# Side-chain requirements for a minibinder against a Curtobacterium GIY-YIG nuclease

A surface rich in charged residues poses a chemical problem for a binder, because polar groups that lose their water on association need new partners in return. The site examined here, on a GIY-YIG nuclease family protein from an unclassified Curtobacterium, mixed lysines and arginines with acidic residues, tyrosines and exposed loop backbone.

Target sequence: MPLSSDERKTYRVYALVDPTNGVPYYVGQTANTLANRRQDHVRKSGNTRKGTWVRGLLSNHLEPQIVLLEELTGHRRDAYEREAYWIRKLRDEGQPLLN

Starting minibinder, 94 residues: MIKFKEPISMDPNDVSLDIEVEKNGEKLDKEVSFYISESVFEEVKKKKGSKESVYKIFFKYYFEGIIEELDISPFSDPEFEVNPDEFLEFLKKQ

Backbone model:
């Protein structure tokens, strides 16, 4: 079972943001389209801080907006490294990430 | 330390579950997703047992992978593309 062994793909590091003010609450990475990934977050949520936040938006008739932070071509490990960079960067800037 | 917590969802495209990660005395819940093919979905639907048992099979098979991804990005929600041949071989032994 490979850690990050996979073919080279285009990965997108993204933020889920509050639709009313653009403030980022979650950072993720995906090889999928942003539209599909946003829909996954809307349709499915666990008992995480991010999941609770998404359900809160839905209960107020809102949905999270998704914003591209960085696109790269590489391996899954590369995408995770860039995701970690963006999480740290946005936290250092005072953003209220739920990660 | 990583623990299975509960199922989230299962459909023809993916299986998702919650885990709890404890590090430095802090506990954090994370979502783990397994992207599957139709062939995997059909075989997991045939498994008998509790609702949780199939999710625990995915958690068990990917346990080391979860650790490895969290070492790279500690605040990530781990994701895996499931290799049908490898996973179905494991599933048959469960």
């Amino acid at each position: 079972m490979p850690l990050s062994s996979d073919e080279r793909k285009t990965y997108r590091v993204y933020a889920l943001v509050d639709p009313t003010n653009g403030v980022p609450y979650y950072v993720g990475q995906t090889a999928n389209t942003l539209a599909n990934r946003r829909q996954d977050h809307v349709r499915k949520s666990g008992n995480t801080r991010k999941g609770t936040w998404v359900r809160g938006l839905l209960s107020n008739h809102l949905e999270p907006q998704i914003v591209l932070l960085e696109e790269l071509t590489g391996h899954r490990r590369d995408a995770y490294e860039r995701e970690a960079y963006w999480i740290r960067k946005l936290r250092d800037e005072g953003q209220p990430l739920l990660n | 330390m990583i623990k299975f917590k509960e199922p989230i969802s299962m459909d023809p495209n993916d299986v998702s579950l919650d885990i709890e990660v404890e590090k430095n005395g802090e506990k954090l819940d994370k979502e783990v997703s397994f992207y599957i093919s139709e062939s995997v979905f059909e075989e997991v639907k045939k498994k008998k047992g509790s609702k949780e048992s199939v999710y625990k099979i995915f958690f068990k098979y990917y346990f080391e992978g979860i650790i490895e991804e969290l070492d790279i990005s500690p605040f990530s929600d781990p994701e895996f593309e499931v290799n049908p041949d490898e996973f179905l071989e494991f599933l048959k032994k469960q």

All structures described here, and all gains and losses in binding, were computational estimates rather than measurements. Each variant was made from, and compared with, the best design then available, termed the baseline. Mutations always refer to the binder.

## 1. D29L, Y35Q and S76N

Together, D29L, Y35Q and S76N moved predicted binding sharply downward. In the baseline, Asp29 and Tyr35 of the binder's third strand respectively rested against target Thr48 and hydrogen-bonded to target Arg37, while loop residue Ser76 engaged target Tyr80 and Glu83. The variant could not be placed reliably on the target and was discarded; this comparison alone could not apportion the loss.

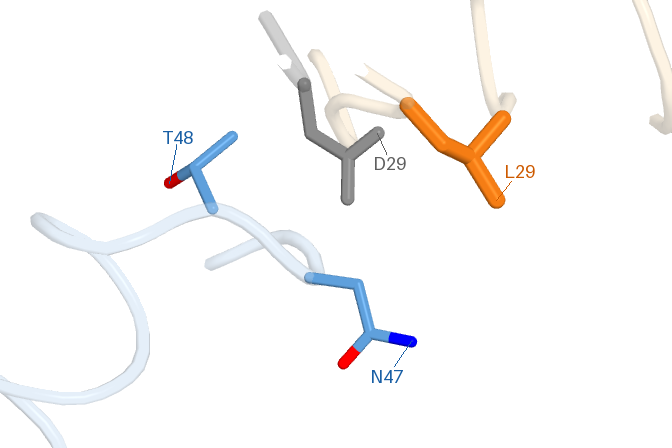
D29L near target Asn47 and Thr48, overlaid on the earlier pose, with the old side chain gray, the new one orange and target residues blue. Each close-up shows one of several predicted models, with close polar atoms joined by dashes; the text goes by what most predictions agree on, which may be fewer bonds.

## 2. V15N

V15N was evaluated as a loss in predicted affinity. Binder Val15, in the second strand, had no persistent target contact, so the contacts did not explain why the variant lacked a dependable binding mode. Asparagine favors strands less than valine does and may have unsettled the fold. Valine was retained.

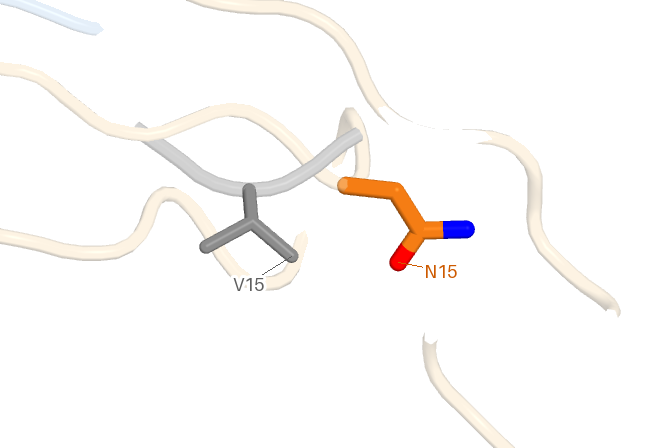
V15N overlaid on the earlier pose, with no target residue near enough to be drawn.

## 3. E81R

In silico, E81R lowered affinity greatly. Glu81, in the binder's fourth strand, had formed salt bridges with target Lys9 and Arg76. Reversing its charge probably turned attraction into repulsion, and no convincing complex emerged. The baseline was unchanged.

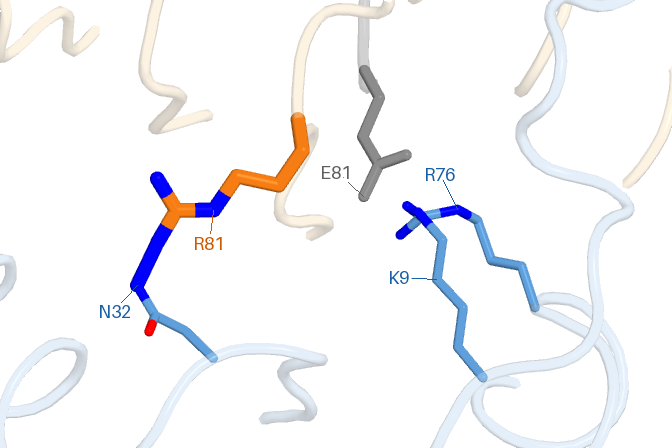
E81R with target Lys9, Asn32 and Arg76.

## 4. L28P

With L28P, modelled binding fell steeply. Binder Leu28 had only grazed target Arg49, yet the variant had no well-defined position on the target. Proline lacks a backbone amide hydrogen and may have distorted the third strand, which carried the binder's contact residues Asp29 and Glu31. The mutation was dropped.

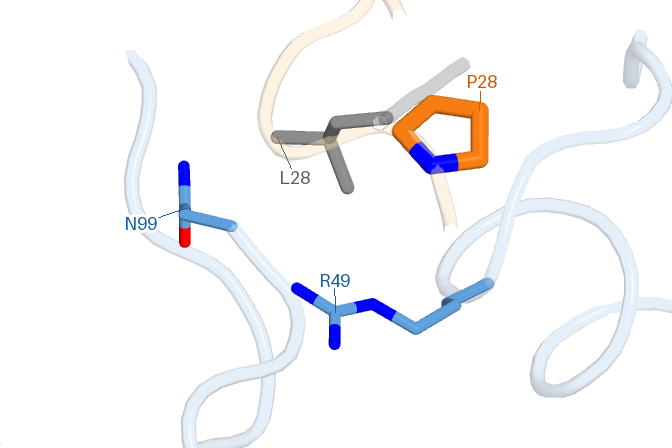
L28P superimposed on the earlier pose, with target Arg49 and Asn99.

## 5. D18P, G65N and E69D

The computed verdict on D18P, G65N and E69D was a large loss. Binder Asp18 had lain against target Gly46 and hydrogen-bonded to the backbone of Asn47. In the binder's second helix, Gly65 had brushed target Met1 and Leu3, and Glu69 had hydrogen-bonded to target Tyr80. The variant gave no trustworthy complex and was rejected. Strand distortion, crowding and a shorter reach were all plausible causes, but could not be separated.

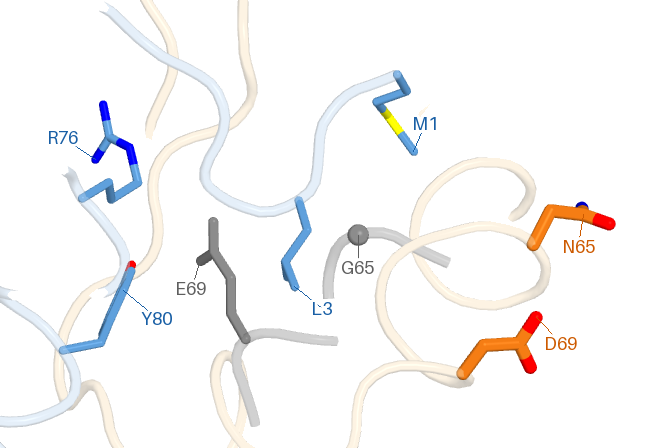
E69D and G65N overlaid on the earlier pose, with target Met1, Leu3, Arg76 and Tyr80.

## 6. D77K

D77K was predicted to weaken binding severely. Asp77, in a binder loop, had contacted and hydrogen-bonded to target Tyr26, whereas the variant's placement was uncertain. Charged lysine cannot accept a hydrogen bond, and nearby basic target residues may also have repelled it. Aspartate stayed.

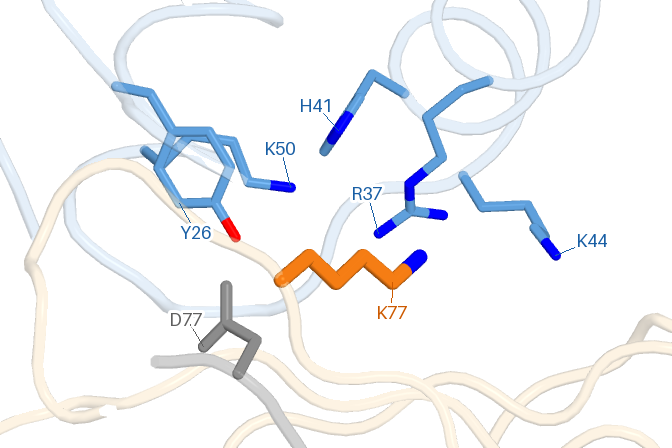
D77K superimposed on the earlier pose, with target Tyr26, Arg37, His41, Lys44 and Lys50.

## 7. S76N

On its own, S76N sent predicted binding sharply downward. Binder Ser76 had sat against target Tyr80 while hydrogen-bonding to Glu83, and the larger amide probably did not fit that space. No reliable arrangement was found, and the mutation was discarded. It could have sufficed to cause the first variant's loss, although that did not show D29L or Y35Q to be harmless.

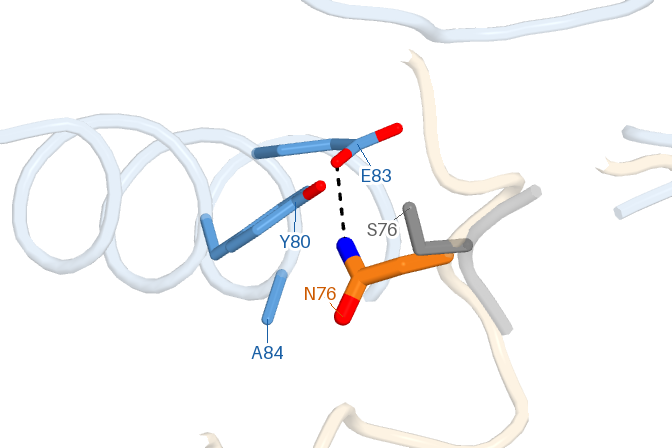
S76N with target Tyr80, Glu83 and Ala84.

## 8. I72H

I72H registered as a loss in computed affinity. Ile72, in the binder's second helix, had nestled against target Arg77, Tyr80 and Glu81, of which histidine kept only Arg77. Binder Tyr61 and Tyr62 also lost target Met1, and binder Phe75 lost target Ile87. A flat, polar ring apparently filled this site less well than branched isoleucine, which was kept.

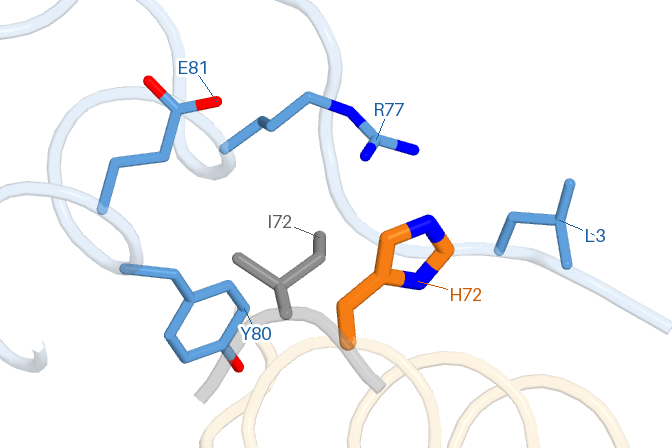
I72H with target Leu3, Arg77, Tyr80 and Glu81.

## 9. E68F, E69D and D77R

In silico, E68F, E69D and D77R together reduced affinity greatly. Binder Glu68 had only skimmed target Leu3, but binder Glu69 and Asp77 had hydrogen-bonded to target Tyr80 and Tyr26, respectively. The variant lacked a credible binding geometry and was set aside. By analogy with D77K, the positive charge at position 77 was a likely contributor, though it was not isolated.

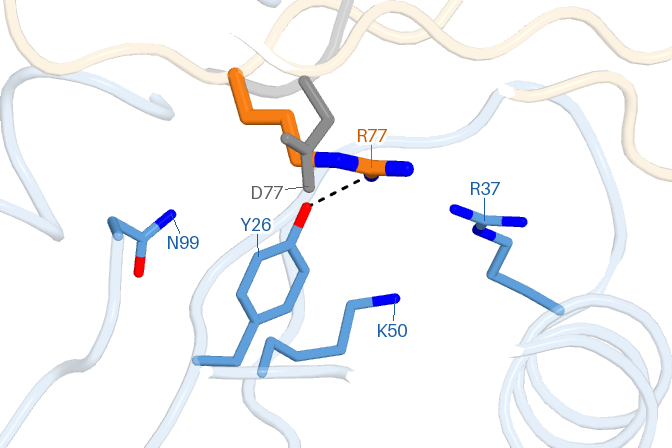
D77R with target Tyr26, Arg37, Lys50 and Asn99.

## 10. L28E

For L28E, the direction of predicted binding was steeply downward. Although binder Leu28 lay at the edge of contact with target Arg49, the opposite charge yielded no dependable complex, and leucine remained. That marginal contact explained little. Since proline had also fared badly, leucine may have supported the binder's own structure.

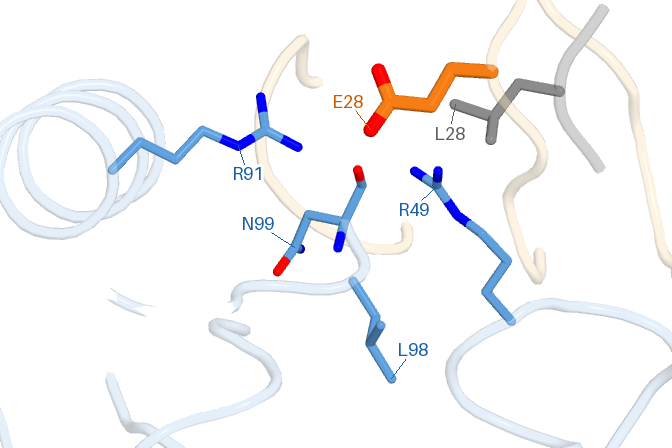
L28E overlaid on the earlier pose, with target Arg49, Arg91, Leu98 and Asn99.

## 11. E81D

E81D was evaluated as a gain in predicted affinity and entered the baseline. The shorter acid kept the salt bridge to target Lys9 but lost that to Arg76 in this model, while binder Glu31 gained contact with target Ser45. These changes did not clearly explain the gain. Set beside E81R, the result suggested that negative charge mattered here more than reach.

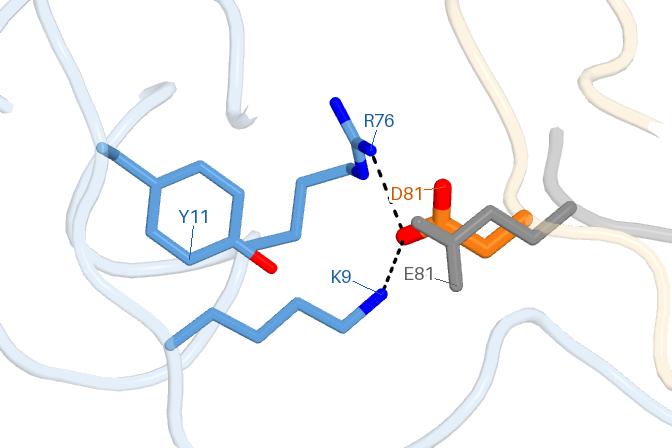
E81D with target Lys9, Tyr11 and Arg76.

## 12. D14N, S33Y and F75Y

D14N, S33Y and F75Y were together predicted to raise affinity, and all were carried forward. Binder Asp14 had formed a salt bridge with target Lys44 but lay close to the like charge of target Asp40; neutral Asn14 hydrogen-bonded to Lys44 instead. Binder Tyr33 reached target Arg37, where serine had made no lasting contact, although binder Tyr35 lost its hydrogen bond to that arginine. Binder Tyr75 preserved phenylalanine's contacts with target Ile87, Arg91 and Asn99. Relieved repulsion and added packing were both plausible sources of the gain.

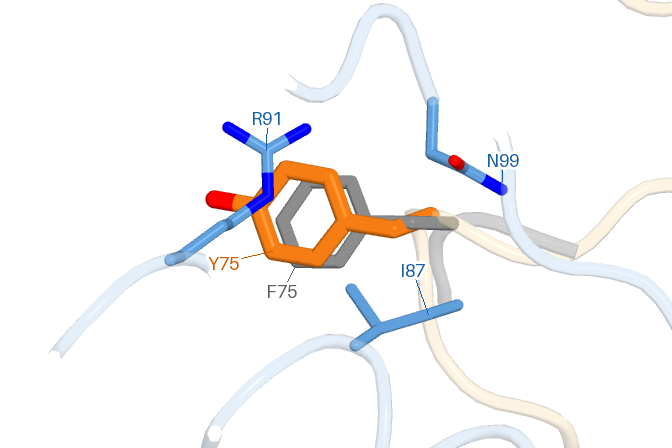
F75Y with target Ile87, Arg91 and Asn99.

## 13. N14D

The reversion N14D drove modelled binding far below the new baseline and was rejected. Binder Asn14 had hydrogen-bonded to target Lys44, whereas the variant could not be positioned with confidence. Renewed repulsion from target Asp40 was a likely cause. Aspartate had allowed a defined complex in the starting design, however, so its cost probably depended on the accompanying mutations.

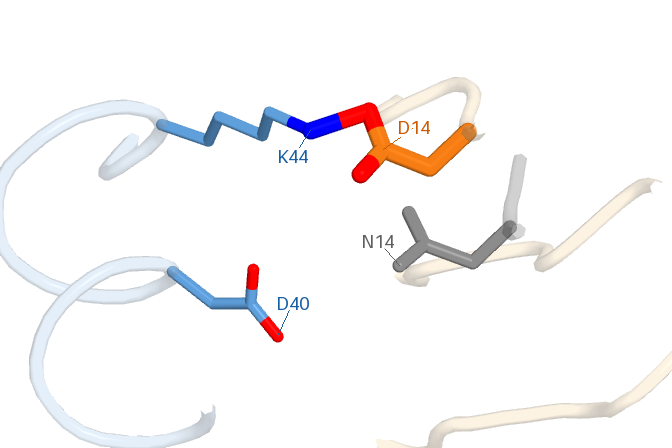
N14D with target Asp40 and Lys44.

## 14. Y33D

The computed verdict on Y33D was a loss. Aspartate replaced ring packing against target Arg37 with salt bridges to Arg37 and Lys44, but sat near target Asp40. Binder Ser16 and Tyr35 gained contacts, while binder Asp11 and Asn14 lost their bonds to target Lys44 and binder Asp29 left target Thr48. The new acid seemingly competed for an already engaged lysine while adding repulsion. Tyrosine was retained.

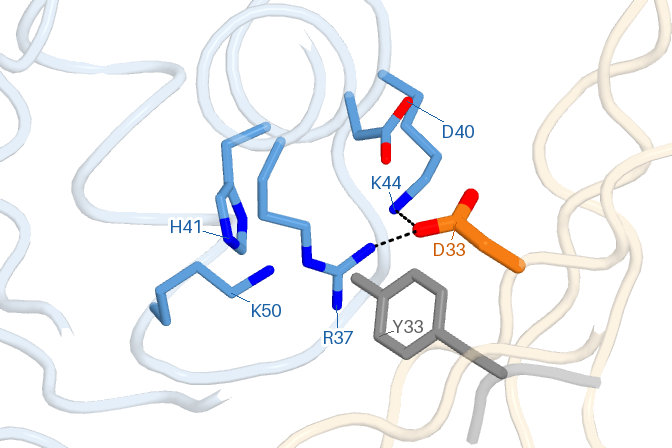
Y33D with target Arg37, Asp40, His41, Lys44 and Lys50.

## 15. D11N, Y33Q and Y75F

In silico, D11N, Y33Q and Y75F lowered affinity greatly, and none was kept. Binder Asn11 lacked aspartate's salt bridge to target Lys44, and binder Gln33 only grazed target Arg37 and Lys44. Binder Phe75 kept its packing but lost the backbone hydrogen bond to target Asn99. Binder Ile8 also parted from target Gly46, as did binder Ser9 and Asn14 from Lys44. The interface appeared to loosen around that lysine, but no single mutation could be blamed.

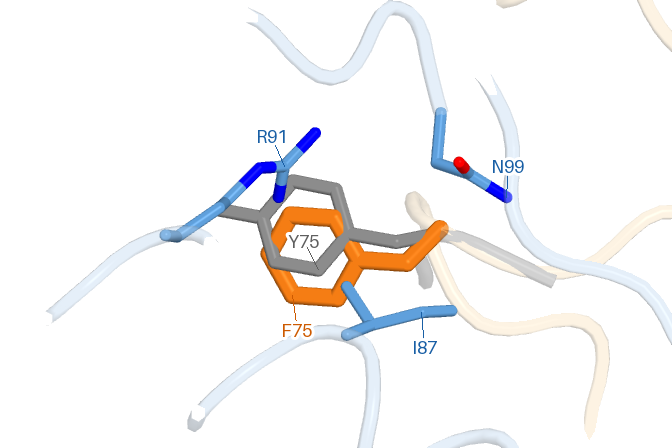
Y75F with target Ile87, Arg91 and Asn99.

## 16. Y33F

Y33F shifted predicted binding downward and was not adopted. Without its hydroxyl, the ring lay against target Asp40 and Lys44 instead of Arg37. Binder Asp18, Asp29 and Ile72 lost packing with target Gly46, Thr48 and Tyr80, respectively. New contacts, including backbone hydrogen bonds from binder Asp71 and Ser73 to Tyr80, evidently did not compensate. The hydroxyl may have helped orient the ring among these charged groups.

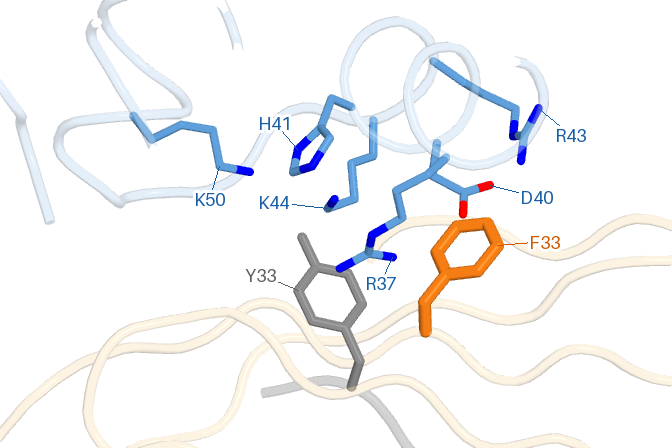
Y33F with target Arg37, Asp40, Lys44 and their neighbors.

## 17. E69A

E69A registered as a large gain in predicted affinity and was adopted. Binder Glu69, initially hydrogen-bonded to target Tyr80, no longer held a steady contact in the baseline, whereas alanine settled against that ring. Binder Tyr61 and Gly65 gained backbone-to-backbone hydrogen bonds with target Met1, and binder Glu68 bonded to the backbone of target Leu3. A small, helix-favoring residue probably let the second helix seat more closely.

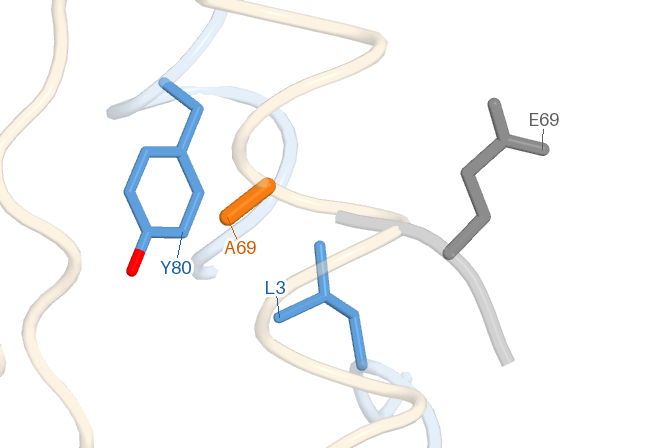
E69A with target Leu3 and Tyr80, the old binder overlaid on the new pose.

## The final design and the preferences of the site

The best design overall carried D14N, S33Y, E69A, F75Y and E81D. Its interface was modelled with confidence, and its predicted binding far exceeded that of the starting design.

Final sequence: MIKFKEPISMDPNNVSLDIEVEKNGEKLDKEVYFYISESVFEEVKKKKGSKESVYKIFFKYYFEGIIEALDISPYSDPEFDVNPDEFLEFLKKQ

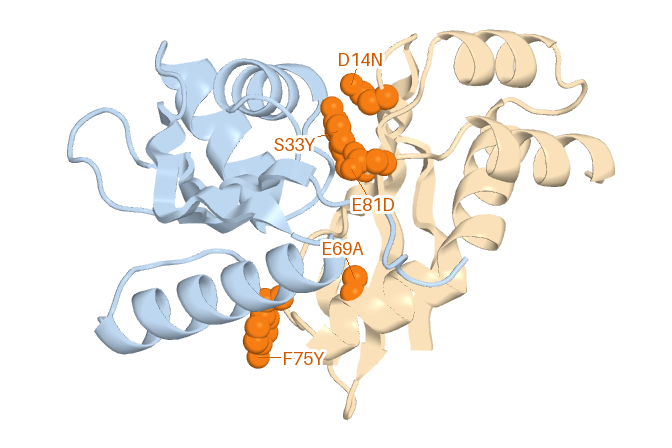
The final complex, with the target pale blue, the binder pale orange and side chains that differ from the start as orange spheres.

Around target Tyr80, the predictions favored compact binder side chains: alanine at 69, branched and nonpolar isoleucine at 72, and serine at 76, which joined binder Ser73 in hydrogen-bonding to target Glu83. An aromatic ring at binder position 75 covered target Ile87, Arg91 and Asn99, although tyrosine and phenylalanine were never compared in isolation.

The favored charge depended on the immediate neighbors. In the final model, binder Asp81 bridged target Lys9 and Arg76, and binder Asp11, Glu31 and Glu79 paired with target Lys44, Lys50 and Arg37, respectively. Binder Asp77 hydrogen-bonded to target Tyr26. Beside target Asp40, however, neutral hydrogen-bonding residues were preferred: binder Asn14 bonded to target Lys44, and binder Tyr33 rested against target Arg37 while bonding to Asp40 itself.

The predictions disfavored positive charge at binder positions 77 and 81, acids at 14 and 33, loss of the Tyr33 hydroxyl, histidine at 72 and asparagine at 76. They also favored keeping the binder's hydrophobic strand residues Val15 and Leu28, despite their having little or no contact with the target.